Biochemist: The target is a PadR family transcriptional regulator from Planctomycetota: MPPRMADKLERDLSVGTAWLVVLAVIAGADEAIHGYEIARRLADDAPEGLSFKQGTLYPMLRAMEADGLIRSSLVPSTEGPARKCFVLTPDGRRVLSAWTDTWRRTSRWVNRIVGGLDAGR

The starting antibody Fv, with heavy (HC) and light (LC) chains each numbered sequentially, is: VH: QVQLQESGPGLVAPSQSLSITCTVSGFSLTDFNLNWVRQPPGKGLEWLGMIEFDGDESYNSALKSRLSISKDNSKSQVFLKMNSLHTDDTARYYCARDGDGIFDYWGQGTTVTVSS VL: DIVLTQSPASLSASVGETVTITCRASGNEFVDVAWYQQKQGKSPQLLVYYNSALADGVPSRFSGSGSGTQYSLKINSLQPDDFGSYYCQHDYDGQVTFGGGTKLEIK

Backbone model:
């Protein structure tokens, strides 16, 4: 596969799913979660080309807070400055639920179509 | 106790390369990003680049073609390389720890003079 | 790239005075601003982060404020130990930028 076409597909999926996966990681945390830990959890098993580097993740978190989906707070640290940690707002939880439902419907539809290729074998 | 210390060549000729080592202690390079900052005599601070905890690199866009940052997590060392030196690269070079865009610990810096 | 314009470039003040240093961002997006103090011959030291949080050990006579494109560092009741240079800093889109600096000299 030409590298340019593969890069485009992965970039489009990354853009379309980025906020969903970030919201899901924040929702799944037992307590307010720091951006470094969000990045660490997202890096596990991440597809090639999907990156949540500091230069990408933190602007995204700021945009999500500006849109009212998450809220930040400063959590004291014994080893340096207080850390900025995040939780979902009520609006963030509603958006996460709606996008999760949309993703489930979309992925089932896609899987049926591509699974039809395997079944016709 | 968090510490950072830079070690560099002192004097370097123009057109040559600069190599500086930052040795850290009191924390792991797998938990924090590491930044390089320089300061020419009598002037302000200029960010050069960073290496993230996972090894990804970012560079000042104006200097990117001349810079390379790498690290050895097991030796607690971060390396700065700058090619094609000019006398304008004369500065004090610092490394600084970064956990969230905040540079909370700095090394003492090492002075590099670029002169023939 | 966001440019930080710091003013004034230099400032002379007496012990006991209050001074304010400003930092203006060129962009139209909010960023978190940190402030560093650099005494002559020393490394920079973190003073304020996230616009207004004080680093450990920083006296309460220092305060940071601001939002949007305008940020300030205020020093109440200047002490002899406060002279030196001050820098603002932000991280935006993977580029770290420092302000040009403010040299604070005690009269």
């Amino acid at each position: 596969m030409p590298p340019r076409m593969a890069d485009k597909l992965e970039r489009d999926l990354s853009v379309g799913t980025a906020w969903l996966v970030v919201l899901a990681v924040i929702a799944g945390a037992d307590e307010a979660i720091h951006g470094y830990e969000i990045a660490r959890r997202l890096a596990d098993d991440a597809p090639e080309g999907l990156s949540f580097k500091q230069g990408t993740l933190y602007p995204m978190l700021r945009a999500m807070e500006a849109d009212g989906l998450i809220r930040s707070s400063l959590v004291p640290s014994t080893e340096g400055p207080a850390r900025k940690c995040f939780v979902l707002t009520p609006d963030g939880r509603r958006v996460l639920s709606a996008w999760t439902d949309t993703w489930r419907r979309t992925s089932r539809w896609v899987n049926r179509i591509v699974g039809g290729l395997d079944a016709g074998r | 106790q968090v510490q950072l210390q830079e070690s560099g060549p002192g004097l370097v000729a123009p057109s040559q390369s600069l190599s500086i080592t930052c040795t850290v202690s009191g924390f792991s390079l797998t938990d924090f990003n590491l930044n390089w900052v320089r300061q020419p005599p009598g002037k302000g601070l200029e960010w050069l680049g960073m290496i993230e905890f996972d090894g990804d690199e970012s560079y000042n866009s104006a200097l990117k073609s001349r810079l390379s940052i790498s690290k050895d997590n097991s030796k607690s060392q971060v390396f700065l390389k700058m090619n094609s030196l000019h006398t304008d690269d004369t500065a004090r070079y610092y490394c600084a720890r970064d956990g969230d865009g905040i540079f909370d610990y700095w090394g003492q810096g090492t002075t590099v003079t670029v002169s023939s | 790239d966001i440019v930080l314009t710091q003013s004034p470039a230099s400032l002379s003040a007496s012990v006991g005075e209050t001074v304010t240093i400003t930092c203006r961002a060129s962009g139209n997006e909010f960023v978190d601003v940190a402030w560093y103090q650099q005494k002559q011959g020393k490394s920079p030291q973190l003073l304020v982060y996230y616009n207004s949080a004080l680093a450990d050990g920083v006296p309460s006579r220092f305060s940071g404020s601001g939002s949007g494109t305008q940020y300030s560092l205020k020093i109440n009741s200047l002490q002899p130990d406060d002279f030196g240079s001050y820098y603002c800093q932000h991280d935006y889109d993977g580029q770290v930028t420092f302000g040009g600096g403010t040299k604070l000299e005690i009269k």

Structural biologist: Every structure and binding outcome here is computed, not measured.

Biochemist: The first design puts valine in place of both HC Asp31 in CDR-H1 and framework LC Tyr49. The aspartate forms a salt bridge with target Arg40; the tyrosine lies against target Pro81 and Ala82, hydrogen-bonding to the latter's backbone. How does binding shift?

Structural biologist: Sharply downward, by prediction, and no reliable complex emerges. Valine supplies neither charge nor hydroxyl, so either edit could be responsible.

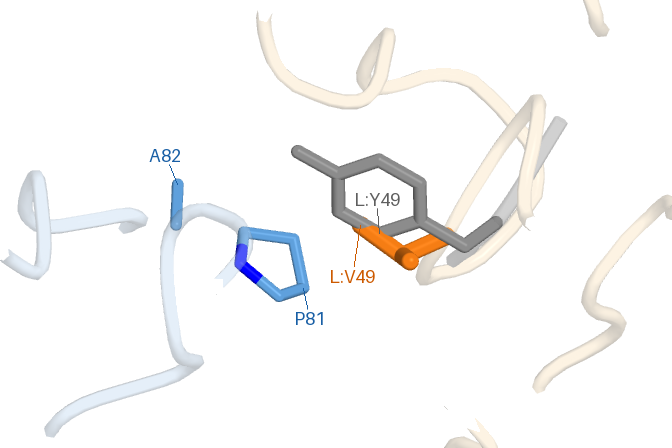
Valine in place of LC Tyr49 near target Pro81 and Ala82, with the old side chain gray, the new orange and the target blue. The close-ups each come from a single predicted structure, whose polar contacts are dashed; the text follows the consensus of the predictions, so the two can differ.

Biochemist: Evaluate glutamate in place of HC Asp98 in CDR-H3, with serine for LC Asp91 and tryptophan for LC Asp93 in CDR-L3. Asp91 hydrogen-bonds to target Gln54 and Arg62; the others only graze the target.

Structural biologist: It probably matches the starting design. The tryptophan rests on target Pro59, while the serine holds no lasting contact, so gain and loss may cancel.

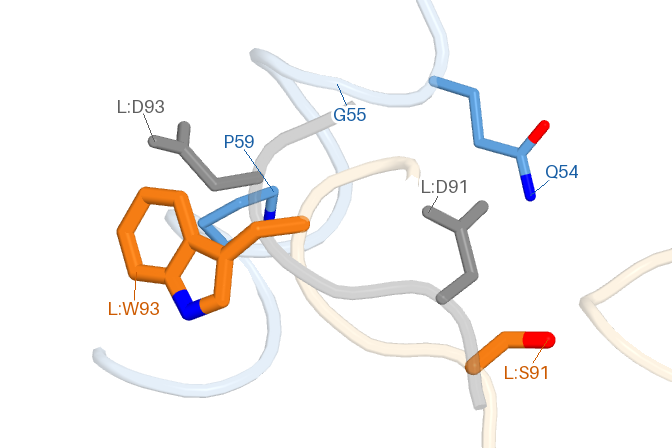
LC Trp93 and Ser91 near target Gln54, Gly55 and Pro59.

Biochemist: Take leucine in place of HC Gly101, a CDR-H3 residue skimming target Gln54, and glycine for LC Tyr50. That CDR-L2 tyrosine covers target Leu74 and Lys84 and hydrogen-bonds to the lysine's backbone. Is this a gain?

Structural biologist: No, a large predicted loss, with no dependable pose. Stripping the ring from those target strands is a plausible cause, though the leucine may contribute.

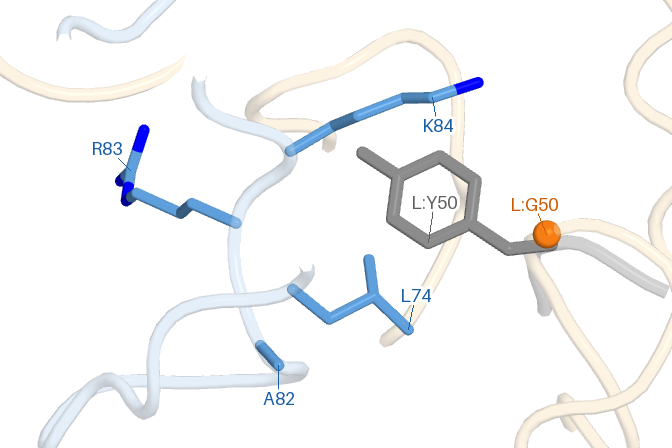
Glycine in place of LC Tyr50 near target Leu74 and Lys84.

Biochemist: With phenylalanine in place of that tyrosine, isoleucine for HC Asp98 and proline for LC Gly94, which brushes target Gly55 from CDR-L3, is affinity lost?

Structural biologist: Yes, predicted affinity falls steeply, and the pose is again uncertain. The tyrosine's hydroxyl may matter, but three simultaneous edits cannot establish that.

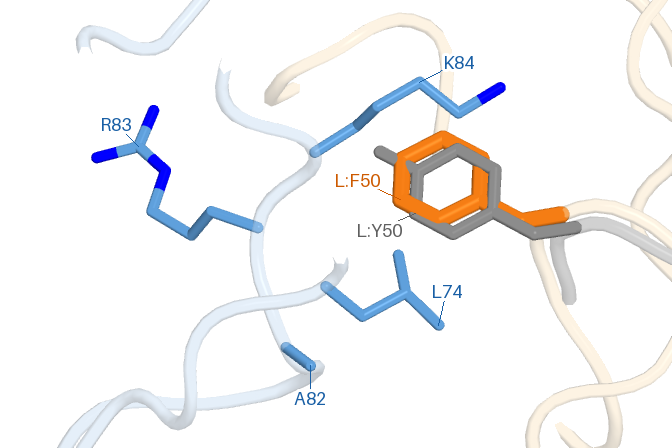
Phenylalanine in place of LC Tyr50 near target Leu74 and Lys84.

Biochemist: In CDR-H2, how does binding shift with threonine in place of HC Asp54, which has no regular partner, and tyrosine for HC Asp56, which leans on target Lys53?

Structural biologist: Upward in the prediction, making this the working design. The tyrosine spans target Phe52 and Lys53, while the threonine just reaches target Ala43. A broad ring likely covers this loop better than a short carboxylate.

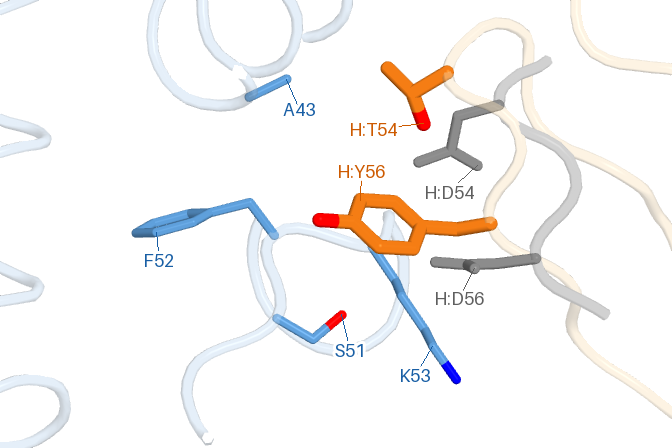
HC Tyr56 and Thr54 near target Ala43, Phe52 and Lys53.

Biochemist: Evaluate alanine in place of that HC Tyr56, threonine for HC Phe32 and aspartate for HC Arg97. Phe32, in CDR-H1, lightly touches target Tyr36, Glu79 and Arg83; Arg97, at the base of CDR-H3, hydrogen-bonds to Glu79's backbone.

Structural biologist: It probably underperforms the working design by far. The threonine gains a backbone hydrogen bond to target Tyr36, but the alanine hardly reaches target Lys53 and the aspartate disengages. An acid near target Glu79 may also be repelled.

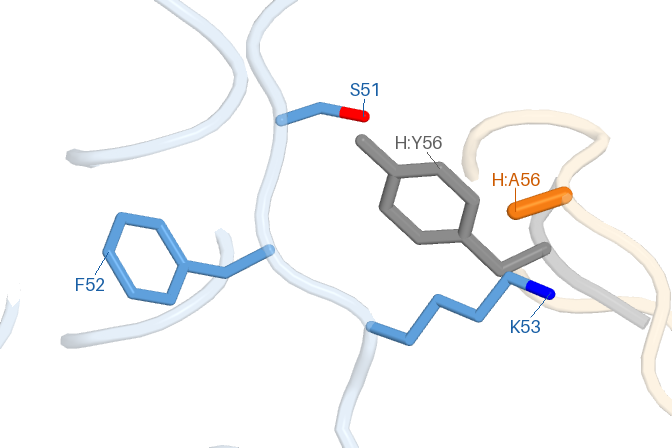
Alanine in place of HC Tyr56 near target Ser51, Phe52 and Lys53.

Biochemist: Does glycine in place of HC Glu57, with proline for LC Gly94, count as a gain? The CDR-H2 glutamate's backbone hydrogen-bonds to target Lys53.

Structural biologist: No, predicted binding is about neutral, so neither is kept. The bond survives, presumably because it needs no side chain, and the proline settles against target Gly55.

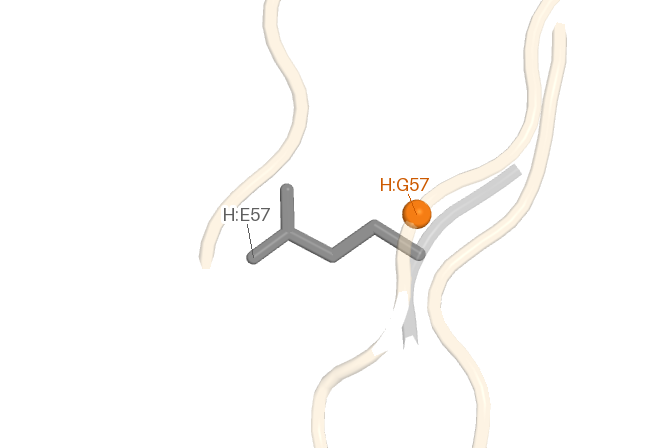
Glycine in place of HC Glu57, with no target residue close enough to draw.

Biochemist: Consider glutamine in place of HC Glu57, valine for HC Gly99 and tyrosine for LC Phe30. Gly99, in CDR-H3, grazes target Tyr36; Phe30, in CDR-L1, has no stable contact. Is affinity lost?

Structural biologist: No, it gains predicted affinity, and all three edits join the working design. The valine nestles against target Pro81 and Arg83, the glutamine keeps the backbone bond, and the tyrosine brushes target Arg62. Filling the space beside the glycine seems the likeliest benefit.

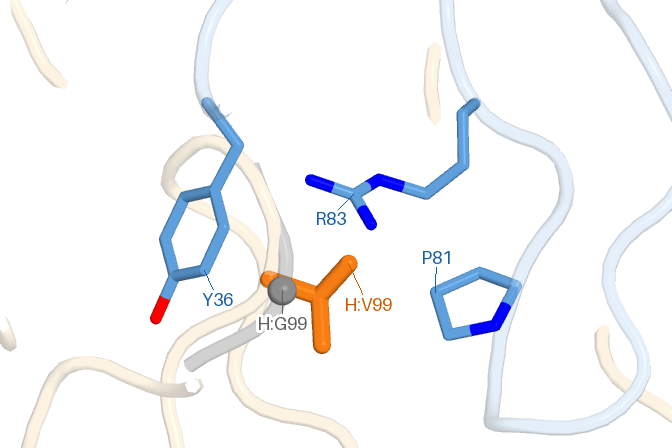
Valine in place of HC Gly99 near target Tyr36, Pro81 and Arg83.

Biochemist: What shift comes from asparagine in place of LC Asp91, which bonds to target Gln54 and Arg62, and threonine for LC Asp93, which skims target Gly55 and Pro59?

Structural biologist: Essentially none is predicted, so the working design stays. The asparagine only grazes target Arg62 and the threonine Gly55. Both acids appear replaceable.

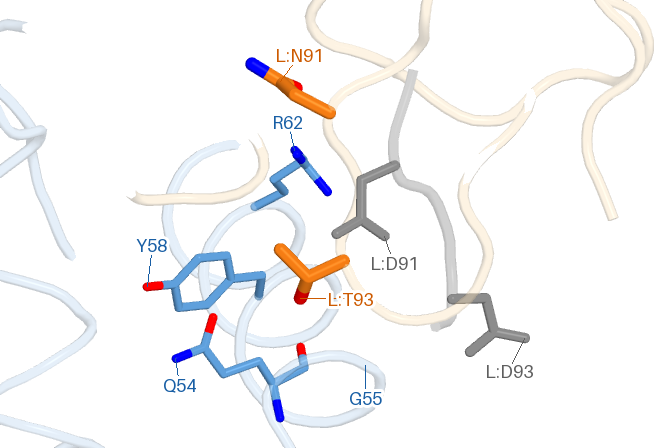
LC Thr93 and Asn91 near target Gln54, Gly55 and Arg62, with the old binder overlaid on the new pose.

Biochemist: Evaluate leucine in place of HC Tyr56, now covering target Ser51 through Lys53, and tryptophan for HC Gly101, beside target Gln54.

Structural biologist: It probably outperforms the working design, and replaces it. The leucine holds only target Lys53, but the tryptophan lies against target Gln54 and Tyr58, and neighboring HC Asp100 gains a hydrogen bond to target His34. The indole plausibly fills open space, although its effect isn't isolated.

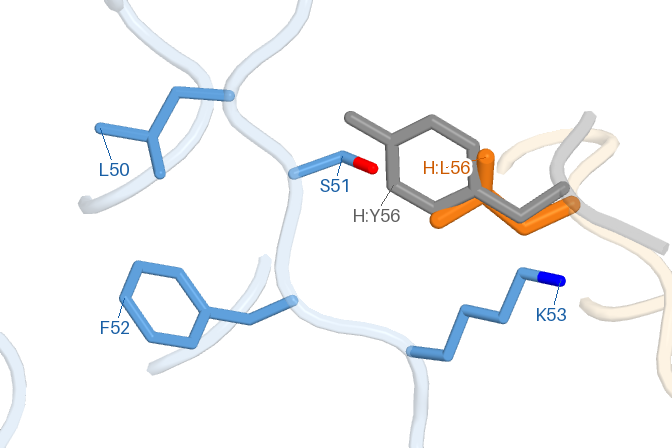
Leucine in place of HC Tyr56 near target Ser51, Phe52 and Lys53.

Biochemist: Is glutamate in place of HC Gln57, with glycine for HC Asp100, a gain? That CDR-H3 aspartate hydrogen-bonds to target His34, Tyr58 and the Lys84 backbone.

Structural biologist: No, it is predicted to lose binding. Position 57 keeps its backbone bond to target Lys53, but glycine cannot replace the carboxylate's network, which likely explains the drop.

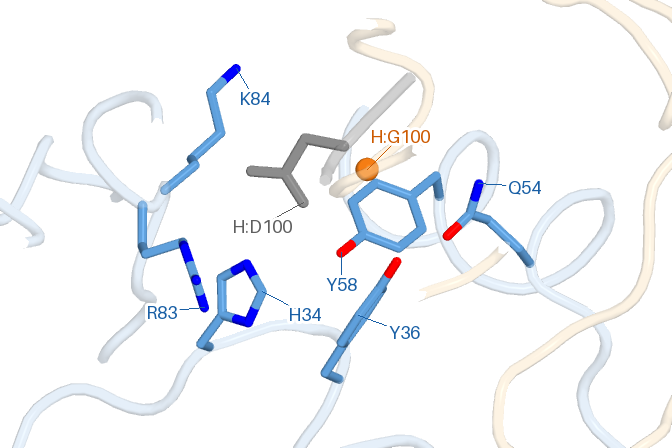
Glycine in place of HC Asp100 near target His34, Tyr58 and Lys84.

Biochemist: Pair that glycine with valine in place of HC Phe53, whose ring sits on target Tyr36 and Arg40 from CDR-H2. Does it lose affinity?

Structural biologist: Yes, by prediction. The aspartate's bonds vanish again, and the valine scarcely meets target Tyr36, probably being too short to cover that helix.

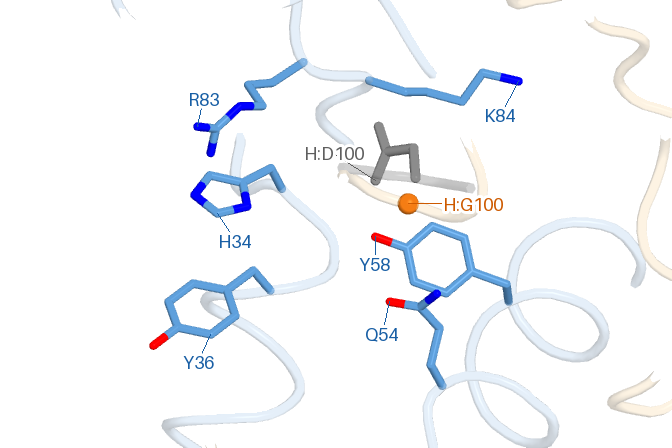
HC Gly100 in place of aspartate, near target His34, Tyr36 and Tyr58.

Biochemist: How does binding shift with aspartate in place of HC Asn33 and leucine for LC Tyr50? The CDR-H1 asparagine hydrogen-bonds to target Tyr36 and Gln54; the tyrosine covers target Leu74 and Lys84.

Structural biologist: Far downward in the model. The aspartate keeps both bonds, but the leucine retains only target Leu74, and HC Asp100 loses target His34. I suspect the missing tyrosine, though a newly buried charge could also hurt.

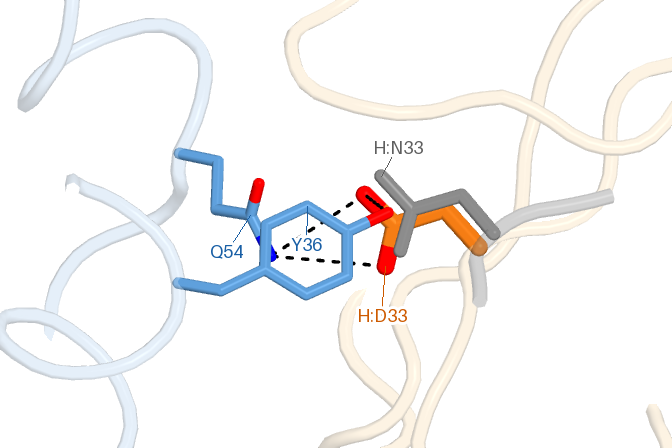
Aspartate in place of HC Asn33 near target Tyr36 and Gln54.

Biochemist: Evaluate aspartate in place of HC Thr30, tyrosine for HC Asp31 and leucine for HC Phe53. The first two, in CDR-H1, now just graze target Arg40 and Tyr36 respectively; Phe53 rests on both.

Structural biologist: It probably underperforms the working design. The leucine keeps both partners, the tyrosine adds little and the aspartate drifts out of contact. HC Val99 also leaves target Tyr36, but the contacts don't clearly explain the loss.

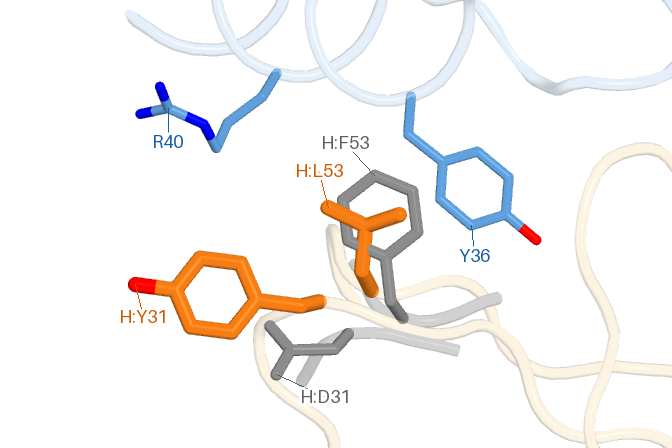
HC Leu53 and Tyr31 near target Tyr36 and Arg40.

Biochemist: Take aspartate in place of HC Leu56, which rests on target Lys53, and leucine for both HC Phe103 in CDR-H3 and LC Ala55 in CDR-L2, neither in steady contact. Is that a gain?

Structural biologist: No, predicted binding drops. LC Leu55 reaches target Gly80 and Pro81, but HC Phe32 and Arg97 let go of target Glu79, suggesting crowding at that loop. The aspartate hardly touches target Lys53, so opposite charge seems a poor substitute for nonpolar contact.

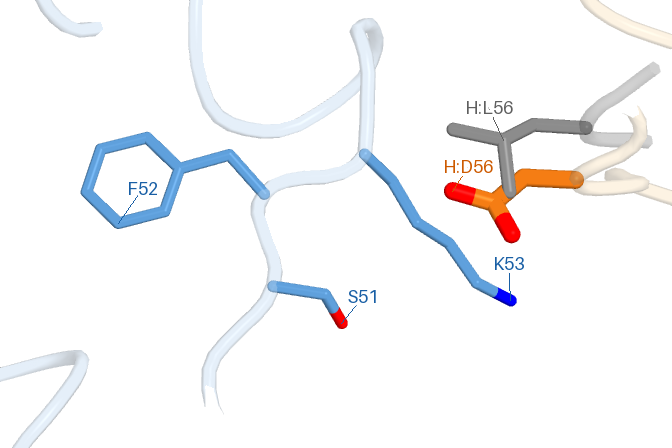
Aspartate in place of HC Leu56 near target Ser51, Phe52 and Lys53.

Biochemist: Is affinity lost with glutamate in place of HC Thr30, at the edge of target Arg40, and serine for the hydrogen-bonding HC Asp100?

Structural biologist: Yes, the predicted loss is large. Neither new residue holds a contact, and the binder changes position. Serine, like glycine, apparently cannot sustain the aspartate's network.

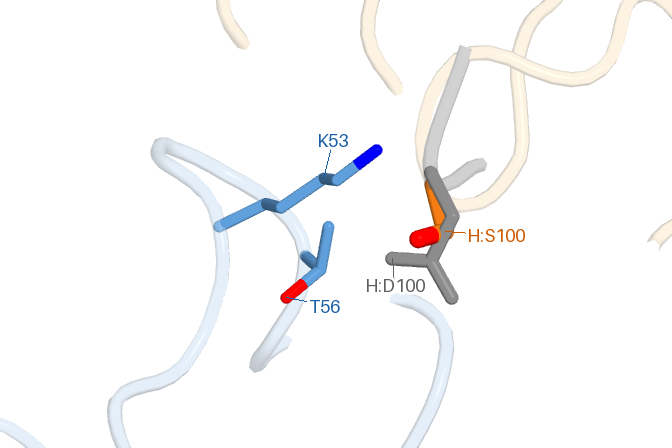
HC Ser100 near target Lys53 and Thr56, with the old binder overlaid on the new pose.

Biochemist: What shift follows valine in place of HC Phe53, aspartate for LC Tyr30 and leucine for LC Ala55? Phe53 covers target Tyr36 and Arg40, Tyr30 now skims target Lys84, and Ala55 stands clear.

Structural biologist: A large downward one is predicted. The valine loses target Arg40 and the aspartate finds no partner. The leucine meets target Pro81 while HC Ile102 loses it, perhaps through crowding again.

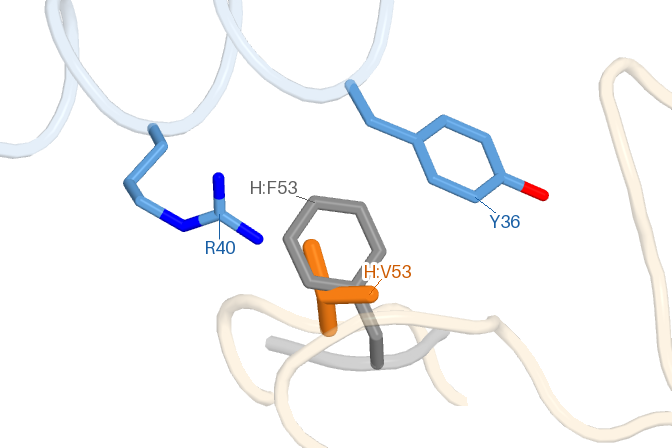
Valine in place of HC Phe53 near target Tyr36 and Arg40.

Biochemist: Which design comes out best overall?

Structural biologist: The one carrying HC Thr54, Leu56, Gln57, Val99 and Trp101 with LC Tyr30. It is predicted to bind far better than the start, with a confidently modelled interface: VH: QVQLQESGPGLVAPSQSLSITCTVSGFSLTDFNLNWVRQPPGKGLEWLGMIEFTGLQSYNSALKSRLSISKDNSKSQVFLKMNSLHTDDTARYYCARDVDWIFDYWGQGTTVTVSS VL: DIVLTQSPASLSASVGETVTITCRASGNEYVDVAWYQQKQGKSPQLLVYYNSALADGVPSRFSGSGSGTQYSLKINSLQPDDFGSYYCQHDYDGQVTFGGGTKLEIK

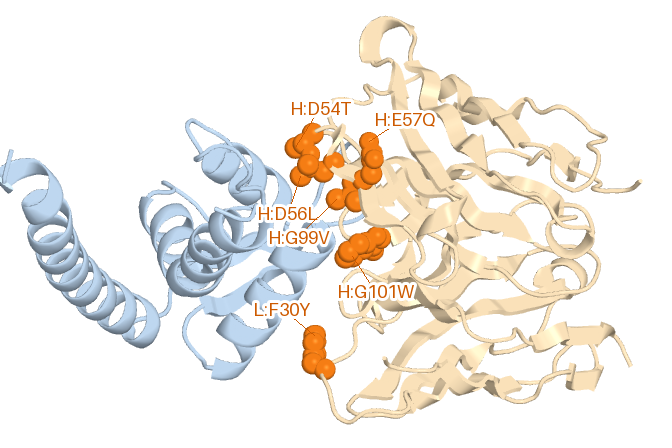
The final complex, with the target pale blue, the binder pale orange and changed side chains as orange spheres.

Biochemist: What does this target want from a binder?

Structural biologist: The predictions favor a filled-out CDR-H3: HC Val99 against target Tyr36 and Arg83, and HC Trp101 against target Gln54 and Tyr58. Between them, they favor keeping HC Asp100 to bond with target His34, Tyr58 and Lys84. In CDR-H2, they prefer phenylalanine at HC 53 for target Tyr36 and Arg40, and leucine or tyrosine at HC 56 for target Lys53.

LC Tyr49 and Tyr50 cover target Pro81, Ala82, Leu74 and Lys84. Polar support comes from HC Asn33 to target Tyr36 and Gln54, HC Arg97 to target Glu79, and LC Asp32 to target Arg62 and Lys84. HC 57 and LC 91 and 93 look more tolerant.

The predictions disfavor replacing either of those LC tyrosines, shrinking HC Phe53 or Asp100, putting alanine or aspartate at HC 56, and putting leucine at LC 55. Since the edits always come in groups, each single-position preference remains an inference.